# Substitutions in a nanobody against Fork head transcription factor 1

The surface this nanobody covers is a stretch of β-strands and adjoining loops, where aliphatic and aromatic side chains lie among lysines and other polar residues. It belongs to Fork head transcription factor 1 from Spirotrichea, and the sequence used may be a single domain of that protein. All structures and binding changes described here are computed predictions, not experimental observations.

Target sequence: MVDKKNSTLDRGEEAYAKLVSENFRVFYMTELEVEIGREKKDNDPKYFCLAETGTLSKQHAKIFWDKDQNDFFIKNLSKNKIHVDFQELTNEKPPMRLKNMCPILMAKIKLYFLLPQDK

Starting nanobody (VHH, 121 residues): QVQLVESGGGLVQAGGSLRLSCAASGFISSFAIVHWYRQAPGKEREWVAAILTSEGYTHYADSVKGRFTISRDNAKNTVYLQMNSLKPEDTAVYYCNVWELVSDDSDEDYWGQGTQVTVSS

The predicted pose of the binder on its target:
Amino acid sequence: MVDKKNSTLDRGEEAYAKLVSENFRVFYMTELEVEIGREKKDNDPKYFCLAETGTLSKQHAKIFWDKDQNDFFIKNLSKNKIHVDFQELTNEKPPMRLKNMCPILMAKIKLYFLLPQDK
Amino acid sequence: QVQLVESGGGLVQAGGSLRLSCAASGFISSFAIVHWYRQAPGKEREWVAAILTSEGYTHYADSVKGRFTISRDNAKNTVYLQMNSLKPEDTAVYYCNVWELVSDDSDEDYWGQGTQVTVSS
Repeated sequence: MVDKKNSTLDRGEEAYAKLVSENFRVFYMTELEVEIGREKKDNDPKYFCLAETGTLSKQHAKIFWDKDQNDFFIKNLSKNKIHVDFQELTNEKPPMRLKNMCPILMAKIKLYFLLPQDK
Repeated sequence: QVQLVESGGGLVQAGGSLRLSCAASGFISSFAIVHWYRQAPGKEREWVAAILTSEGYTHYADSVKGRFTISRDNAKNTVYLQMNSLKPEDTAVYYCNVWELVSDDSDEDYWGQGTQVTVSS
């Protein structure tokens, strides 16, 4: 079972993980799943608007906790390939495991998946 | 192209300290993770520490937590590994590494040539 780490030093909010993008967007995962895409959604804890660009799908990717494997995974929901840990992931392939500091590339935007730091 | 050069290795007695530097000649994105790895003779290369240059997020292997500190000086395009309380088990060639996307539709995995750290008992 994944536990939220104390992240009050970051944003005053506890989170399971954090997504940081090179276009300066930050998303704190307060739920065990999040979809990533181009839609601007007000205060949806299960949706990360990575960019408002047509190169992203409305439902581009999903990050979720896999209870059986006790880790986070990412699934490609788009027609375009993404890269996870420098490997191609198409929507026909099964979800890939996300390690701490895992690089993700989608729609030419680089992201990192960050687990909470130990104190 | 990015070229990485490690420096600061040497011979030190157990309990001593060394500071390694990883200097880049060329572009390192302000949004990159720089890693330190090490490889002892006859062993597989193992990950040691990493830093996200844009916000200073750091992470360490359990074997070095509390003894090693990774830091950055973005103005000098340099990442450091401060190694304290060194043990003979820390003896290895230390490498820095960064993975960058390049404009010609490829990922590049950049490694330095390494710097030798030898910790005597």

Residues are numbered sequentially along each chain, not by an antibody scheme. Every substitution is in the nanobody, and each variant is compared with the parent sequence, meaning the best design so far.

## 1. Y57N

Tyr57, in CDR2, lies against the target's Met101, Leu114 and Gln117, and hydrogen-bonds to target Asn100 and the backbone of Leu115. With asparagine in its place, the variant comes out behind in the prediction.

The modelled complex is too uncertain for new contacts to be read. Asparagine can form hydrogen bonds, but it is probably too short to reach the same partners or cover the nonpolar surface.

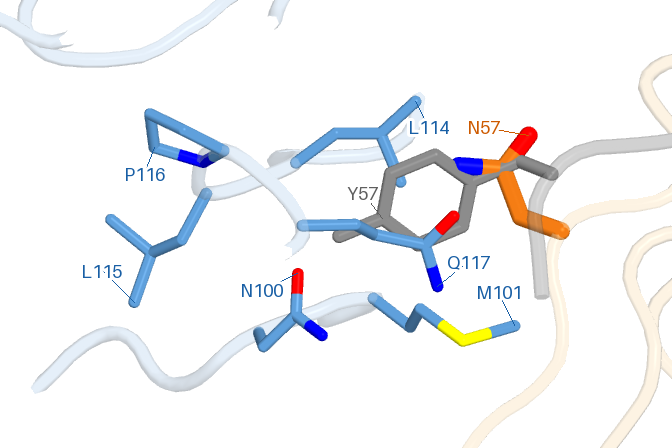
Y57N near target Asn100, Met101, Leu114 and Leu115, with the old side chain in gray, the new one in orange and target residues in blue. Each close-up shows one of several predicted models, with close polar atoms joined by dashes; the text counts only contacts that most of the models share.

## 2. Y57I

Isoleucine offers a purely hydrophobic replacement for the tyrosine that rests on the target's Met101 and Leu114. Predicted affinity is lower.

No dependable binding geometry emerges. A branched aliphatic group has neither a flat ring nor a hydroxyl, so it likely fits this partly polar site poorly.

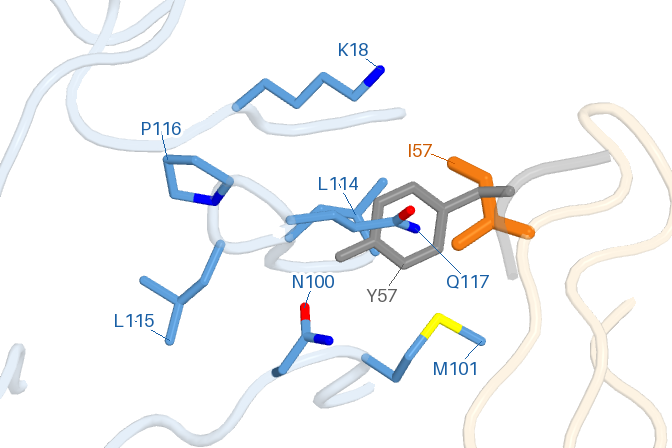
Y57I beside target Asn100, Met101, Leu114 and Gln117.

## 3. Y57F+W99Y

Here Tyr57 keeps its ring but loses the hydroxyl available to the target's Asn100 and Leu115. In CDR3, Trp99, which touches target Phe86, becomes tyrosine. The pair is predicted to be deleterious.

The nanobody's placement is uncertain. A need for the hydroxyl would fit the results at position 57, but the change at 99 could also be responsible.

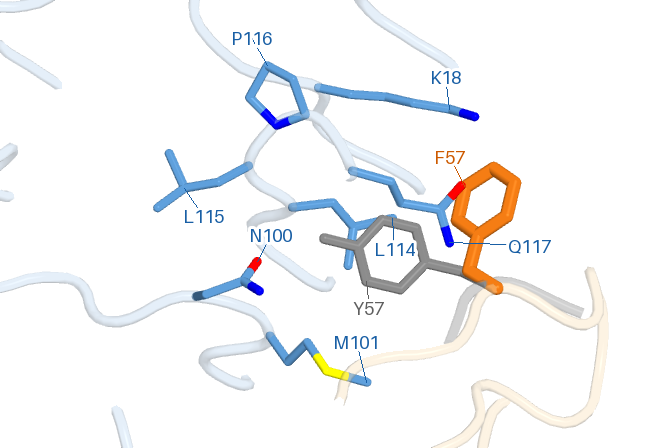
Y57F near target Asn100, Met101 and Leu115, with the variant overlaid on the earlier design's pose.

## 4. Y57L

Leucine replaces Tyr57 and its mix of nonpolar and polar contacts around the target's Met101, Leu114 and Asn100. This variant is inferior by the score.

Again the complex is poorly defined. Leucine branches farther from the backbone than isoleucine, yet both fall short, suggesting that hydrophobicity alone is insufficient here.

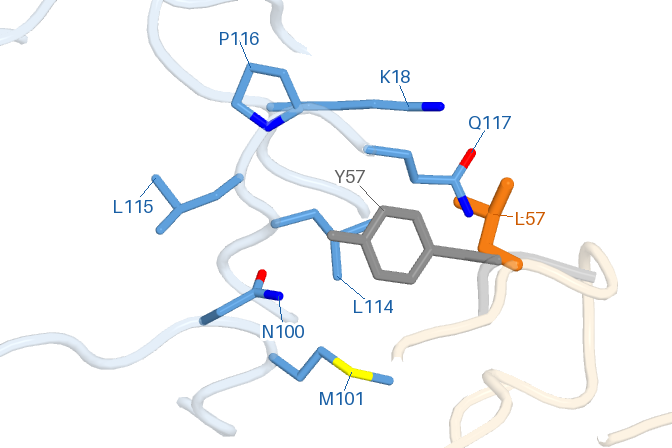
Y57L among target Asn100, Met101 and Leu114, superposed on the earlier design's pose.

## 5. F31Y+D107E

Phe31, in CDR1, sits against the target's Val20, Ser21, Glu22, Lys110 and Tyr112, while Asp107, in CDR3, touches target Phe86. The first gains a hydroxyl and the second a methylene group. Together they come out behind in the prediction.

There is no reliable structure to inspect. The hydroxyl may crowd its site, and glutamate keeps a charge beside an aromatic ring, but the two effects cannot be separated.

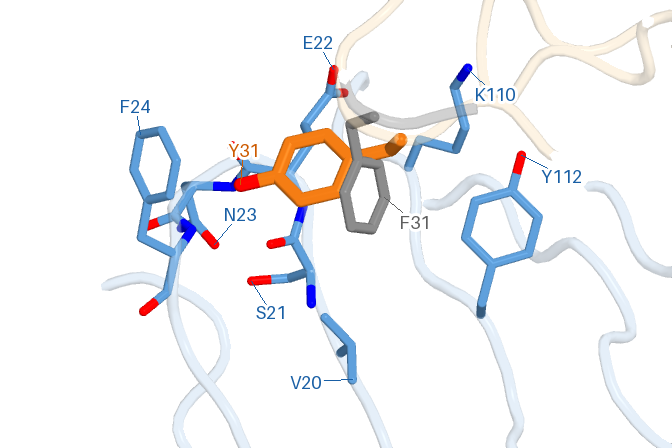
F31Y near target Val20, Glu22, Lys110 and Tyr112, laid over the earlier design's pose.

## 6. A50F

The methyl group of Ala50, in CDR2, meets the target's Met101. Enlarging this residue to phenylalanine lowers predicted affinity.

The prediction does not settle on a clear arrangement. Aromatic rings often pair well with methionine, but where an alanine already makes contact, there may be no room for one.

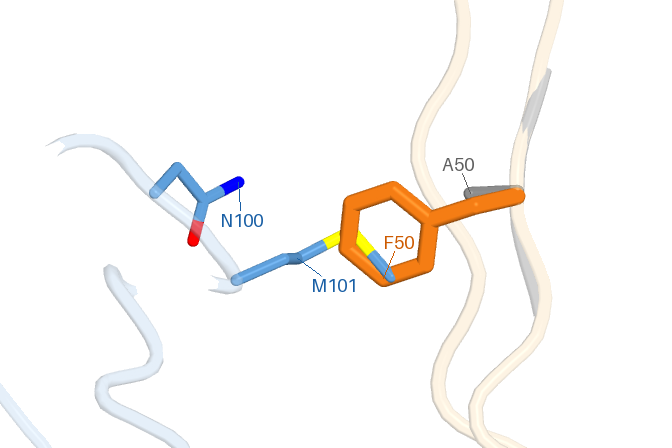
A50F next to target Asn100 and Met101, shown on the earlier design's pose.

## 7. F31H

Histidine puts a smaller, polar ring where Phe31 contacts the target's Val20, Tyr112 and their neighbours. The substitution is predicted to be deleterious.

Its contacts cannot be assigned with confidence. Burying imidazole nitrogens without hydrogen-bond partners is costly, which may explain the result. The starting design is still the parent sequence.

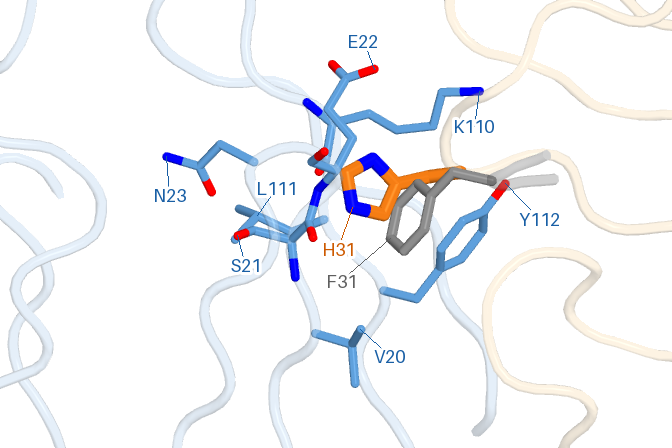
F31H by target Val20, Lys110 and Tyr112, overlaid on the earlier design's pose.

## 8. D107F

Asp107, a charged residue whose contact is the target's Phe86, becomes phenylalanine. Predicted affinity is much higher, and this variant becomes the parent sequence.

Phe107 keeps the contact with Phe86 and extends to target His83 and Leu105. Elsewhere, nanobody Asp104 now touches target Lys108. The likely reason for the gain is that a ring covers this largely nonpolar patch without the cost of stripping water from a carboxylate.

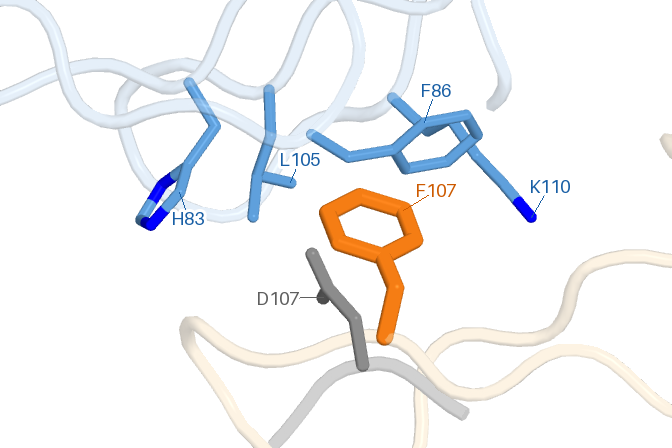
D107F with target His83, Phe86 and Leu105.

## 9. E55T

Glu55, in CDR2, forms a salt bridge with the target's Lys18. With the shorter, uncharged threonine, the variant is inferior to the new parent sequence by the score.

Thr55 makes no persistent contact with the target. A backbone hydrogen bond that the parent's Phe31 makes to target Lys110 also disappears. Losing the charge pair is the simplest explanation.

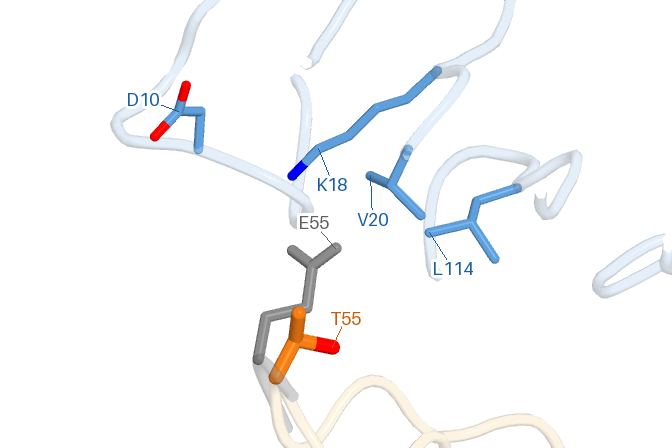
E55T near target Lys18, Val20 and Leu114.

## 10. F31I

In the parent sequence, Phe31 touches the target's Val20, Ser21, Glu22, Lys110, Leu111 and Tyr112, and its backbone bonds to Lys110. Exchanging it for isoleucine is predicted to be about neutral, so phenylalanine stays.

Ile31 keeps the backbone bond and most neighbours, though it no longer nestles against Lys110 and Leu111. Nanobody Ser29 gains a hydrogen bond to target Lys110, and Ser30 meets target Phe24, perhaps compensating. Position 31 seems to need nonpolar bulk more than aromaticity.

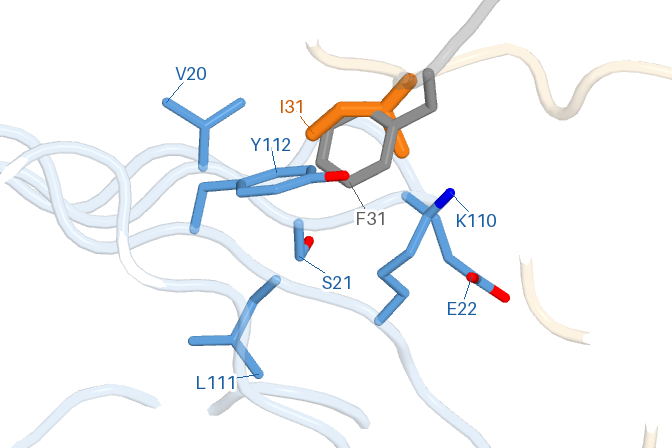
F31I against target Val20, Glu22, Lys110 and Tyr112.

## 11. F31H+Y57Q

Histidine replaces Phe31 beside the target's Val20 and Tyr112. Glutamine replaces Tyr57, which covers target Met101 and Leu114 and now hydrogen-bonds to Gln117 as well as Asn100 and Leu115. The variant comes out far behind in the prediction.

No trustworthy complex results. Both sites lose nonpolar surface, although glutamine's share of the effect is unknown.

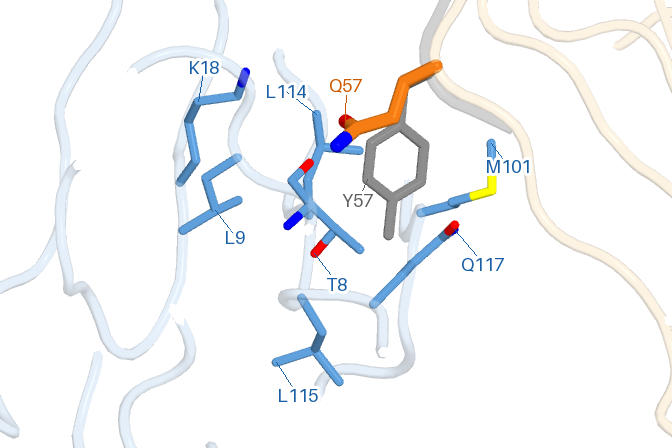
Y57Q near target Met101, Leu114 and Gln117, superposed on the earlier design's pose.

## 12. F31H

F31H is now made alone in the parent carrying Phe107, again changing the ring that lies against the target's Val20 and Tyr112. Predicted affinity is much lower.

The binding mode is unresolved. Histidine alone is thus enough for a large predicted loss, and the added contacts in CDR3 apparently cannot offset a polar ring in CDR1.

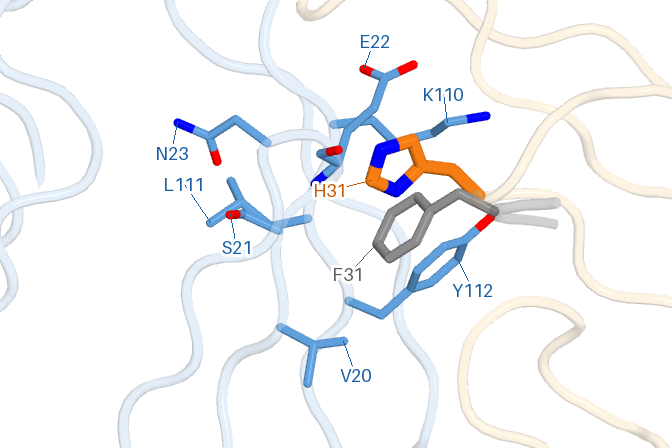
F31H beside target Val20, Lys110 and Tyr112, laid over the earlier design's pose.

## 13. L52F

Leu52, in CDR2, leans on the target's Tyr112. Phenylalanine at this position is predicted to be strongly deleterious.

The model gives no firm placement for the nanobody. Two rings might in principle stack, but the larger, stiffer side chain probably does not fit the space that leucine occupies.

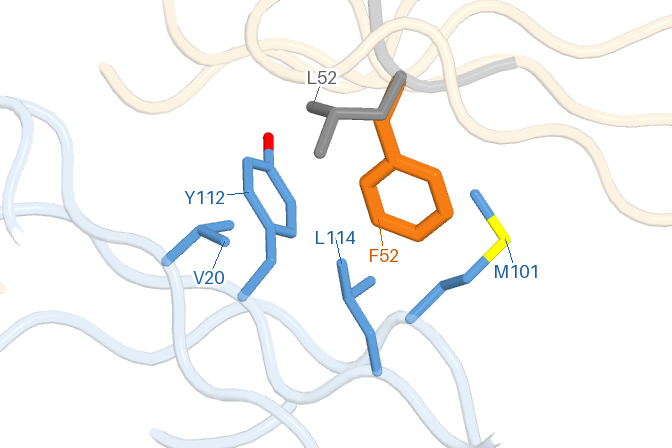
L52F near target Val20, Met101 and Tyr112, shown on the earlier design's pose.

## 14. Y57L+T58N

Leucine again replaces Tyr57 at the target's Asn100, Met101 and Leu114, while asparagine replaces Thr58, whose backbone hydrogen-bonds to target Gln117. By the score, the combination is far inferior.

The interface cannot be described reliably. Y57L was already unfavorable in the starting design and may account for much of the loss, so little can be concluded about Asn58.

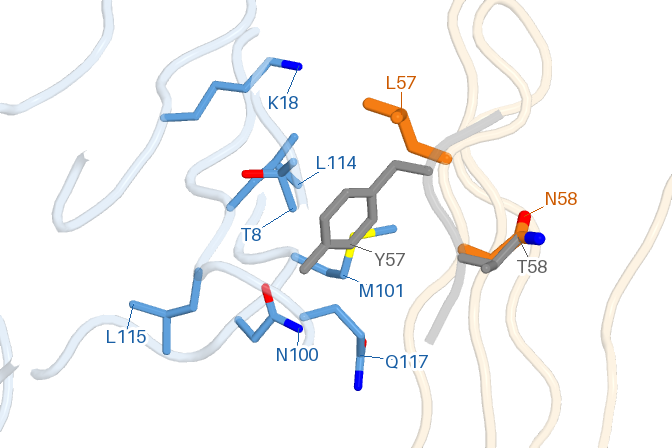
Y57L+T58N with target Asn100, Met101, Leu114 and Gln117.

## 15. E55D+W99I

Glu55, paired with the target's Lys18, shortens to aspartate, and Trp99, against target Phe86, becomes isoleucine. This variant comes out ahead in the prediction, and both substitutions enter the parent sequence.

Asp55 preserves the salt bridge, and Ile99 touches target Pro103 as well as Phe86. Nanobody His35 and Trp47 now reach target Met101. The backbone bond to target Gln117 passes from nanobody Thr58 to Tyr60, while Tyr57 no longer rests on Gln117 and nanobody Asp104 leaves target Lys108. The smaller side chains may let the nanobody seat itself differently, but neither can be credited alone.

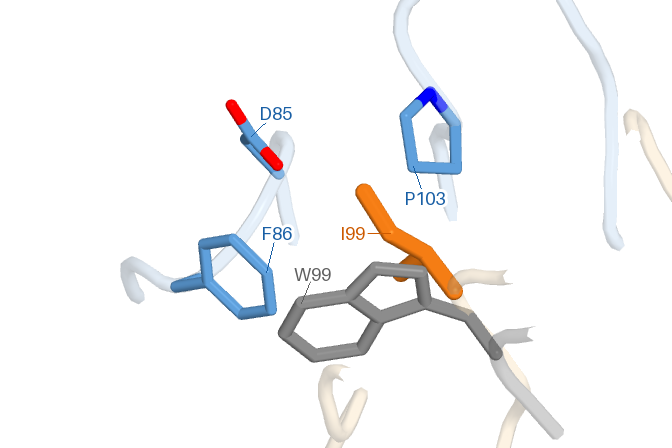
W99I beside target Asp85, Phe86 and Pro103.

## 16. S29W

Ser29, in CDR1, hydrogen-bonds to the target's Lys110 in the current parent sequence. Replacing it with tryptophan is predicted to be beneficial, and the substitution is carried forward.

Trp29 has no consistent contact with the target. Nanobody Leu52 gains a contact with target Val20, and Asp105 loses one with target Lys81. These shifts do not clearly explain the gain, which might arise indirectly through the shape of the loop.

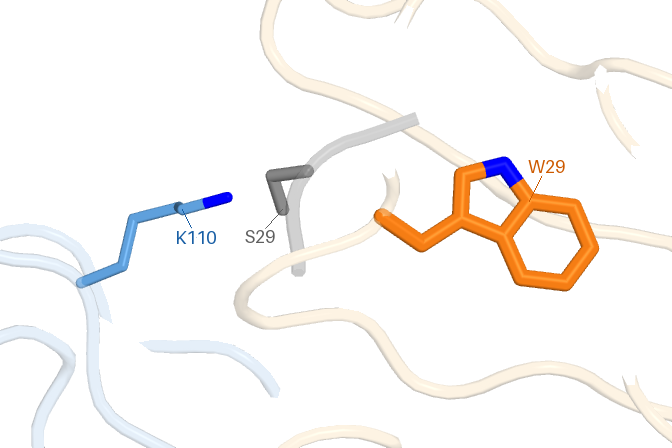
S29W with target Lys110.

## 17. F31H+E100D

Histidine replaces Phe31 at the target's Val20, Lys110 and Tyr112, and aspartate replaces Glu100, the CDR3 residue that forms a salt bridge with that same lysine. Predicted affinity falls sharply, and the parent sequence stands.

The modelled complex is again uncertain. Aspartate may be too short for the salt bridge, but F31H alone gave a large loss earlier and could explain this one.

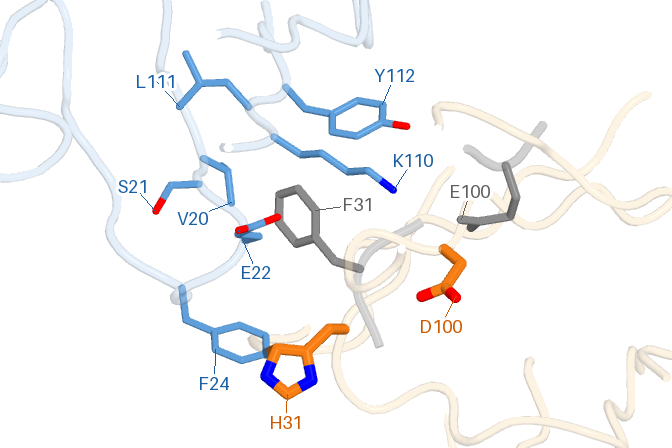
F31H+E100D near target Val20, Glu22, Lys110 and Tyr112.

## The resulting design

The best design overall is variant 16, which carries S29W+E55D+W99I+D107F. Its predicted affinity is far higher than that of the starting nanobody, and its interface is modelled with confidence.

Final sequence: QVQLVESGGGLVQAGGSLRLSCAASGFIWSFAIVHWYRQAPGKEREWVAAILTSDGYTHYADSVKGRFTISRDNAKNTVYLQMNSLKPEDTAVYYCNVIELVSDDSFEDYWGQGTQVTVSS

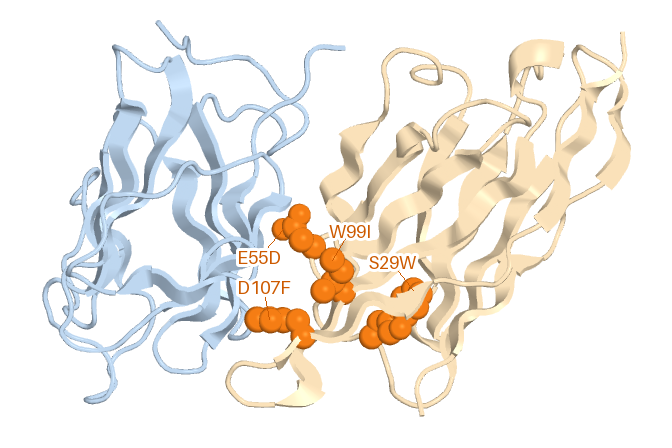
The whole final complex, with the target in pale blue, the nanobody in pale orange and side chains that differ from the start as orange spheres.

## What this target wants from a binder

The predictions favor nonpolar side chains sized to their sites. The clearest gain comes from an aromatic ring in place of an acid at nanobody position 107, facing the target's His83 and Phe86, with nanobody Ile99 also on Phe86 and Leu101 on target Leu105. Position 31 needs a hydrophobic residue, phenylalanine or isoleucine, against target Val20 and Tyr112. At position 57, tyrosine is preferred to everything tried, probably because it both covers target Met101 and Leu114 and bonds to Asn100 and the Leu115 backbone.

Around these contacts, the favored design pairs acids with the target's lysines: Asp55 with Lys18, Glu100 with Lys110 and, in the final model, Asp105 with Lys81. Only at position 55 is removing the charge tested. Tryptophan at 29 is also favored, for unclear reasons.

The predictions argue against histidine at 31, smaller replacements for Tyr57, threonine at 55, and phenylalanine at 50 or 52, where compact side chains already meet the target's Met101 and Tyr112.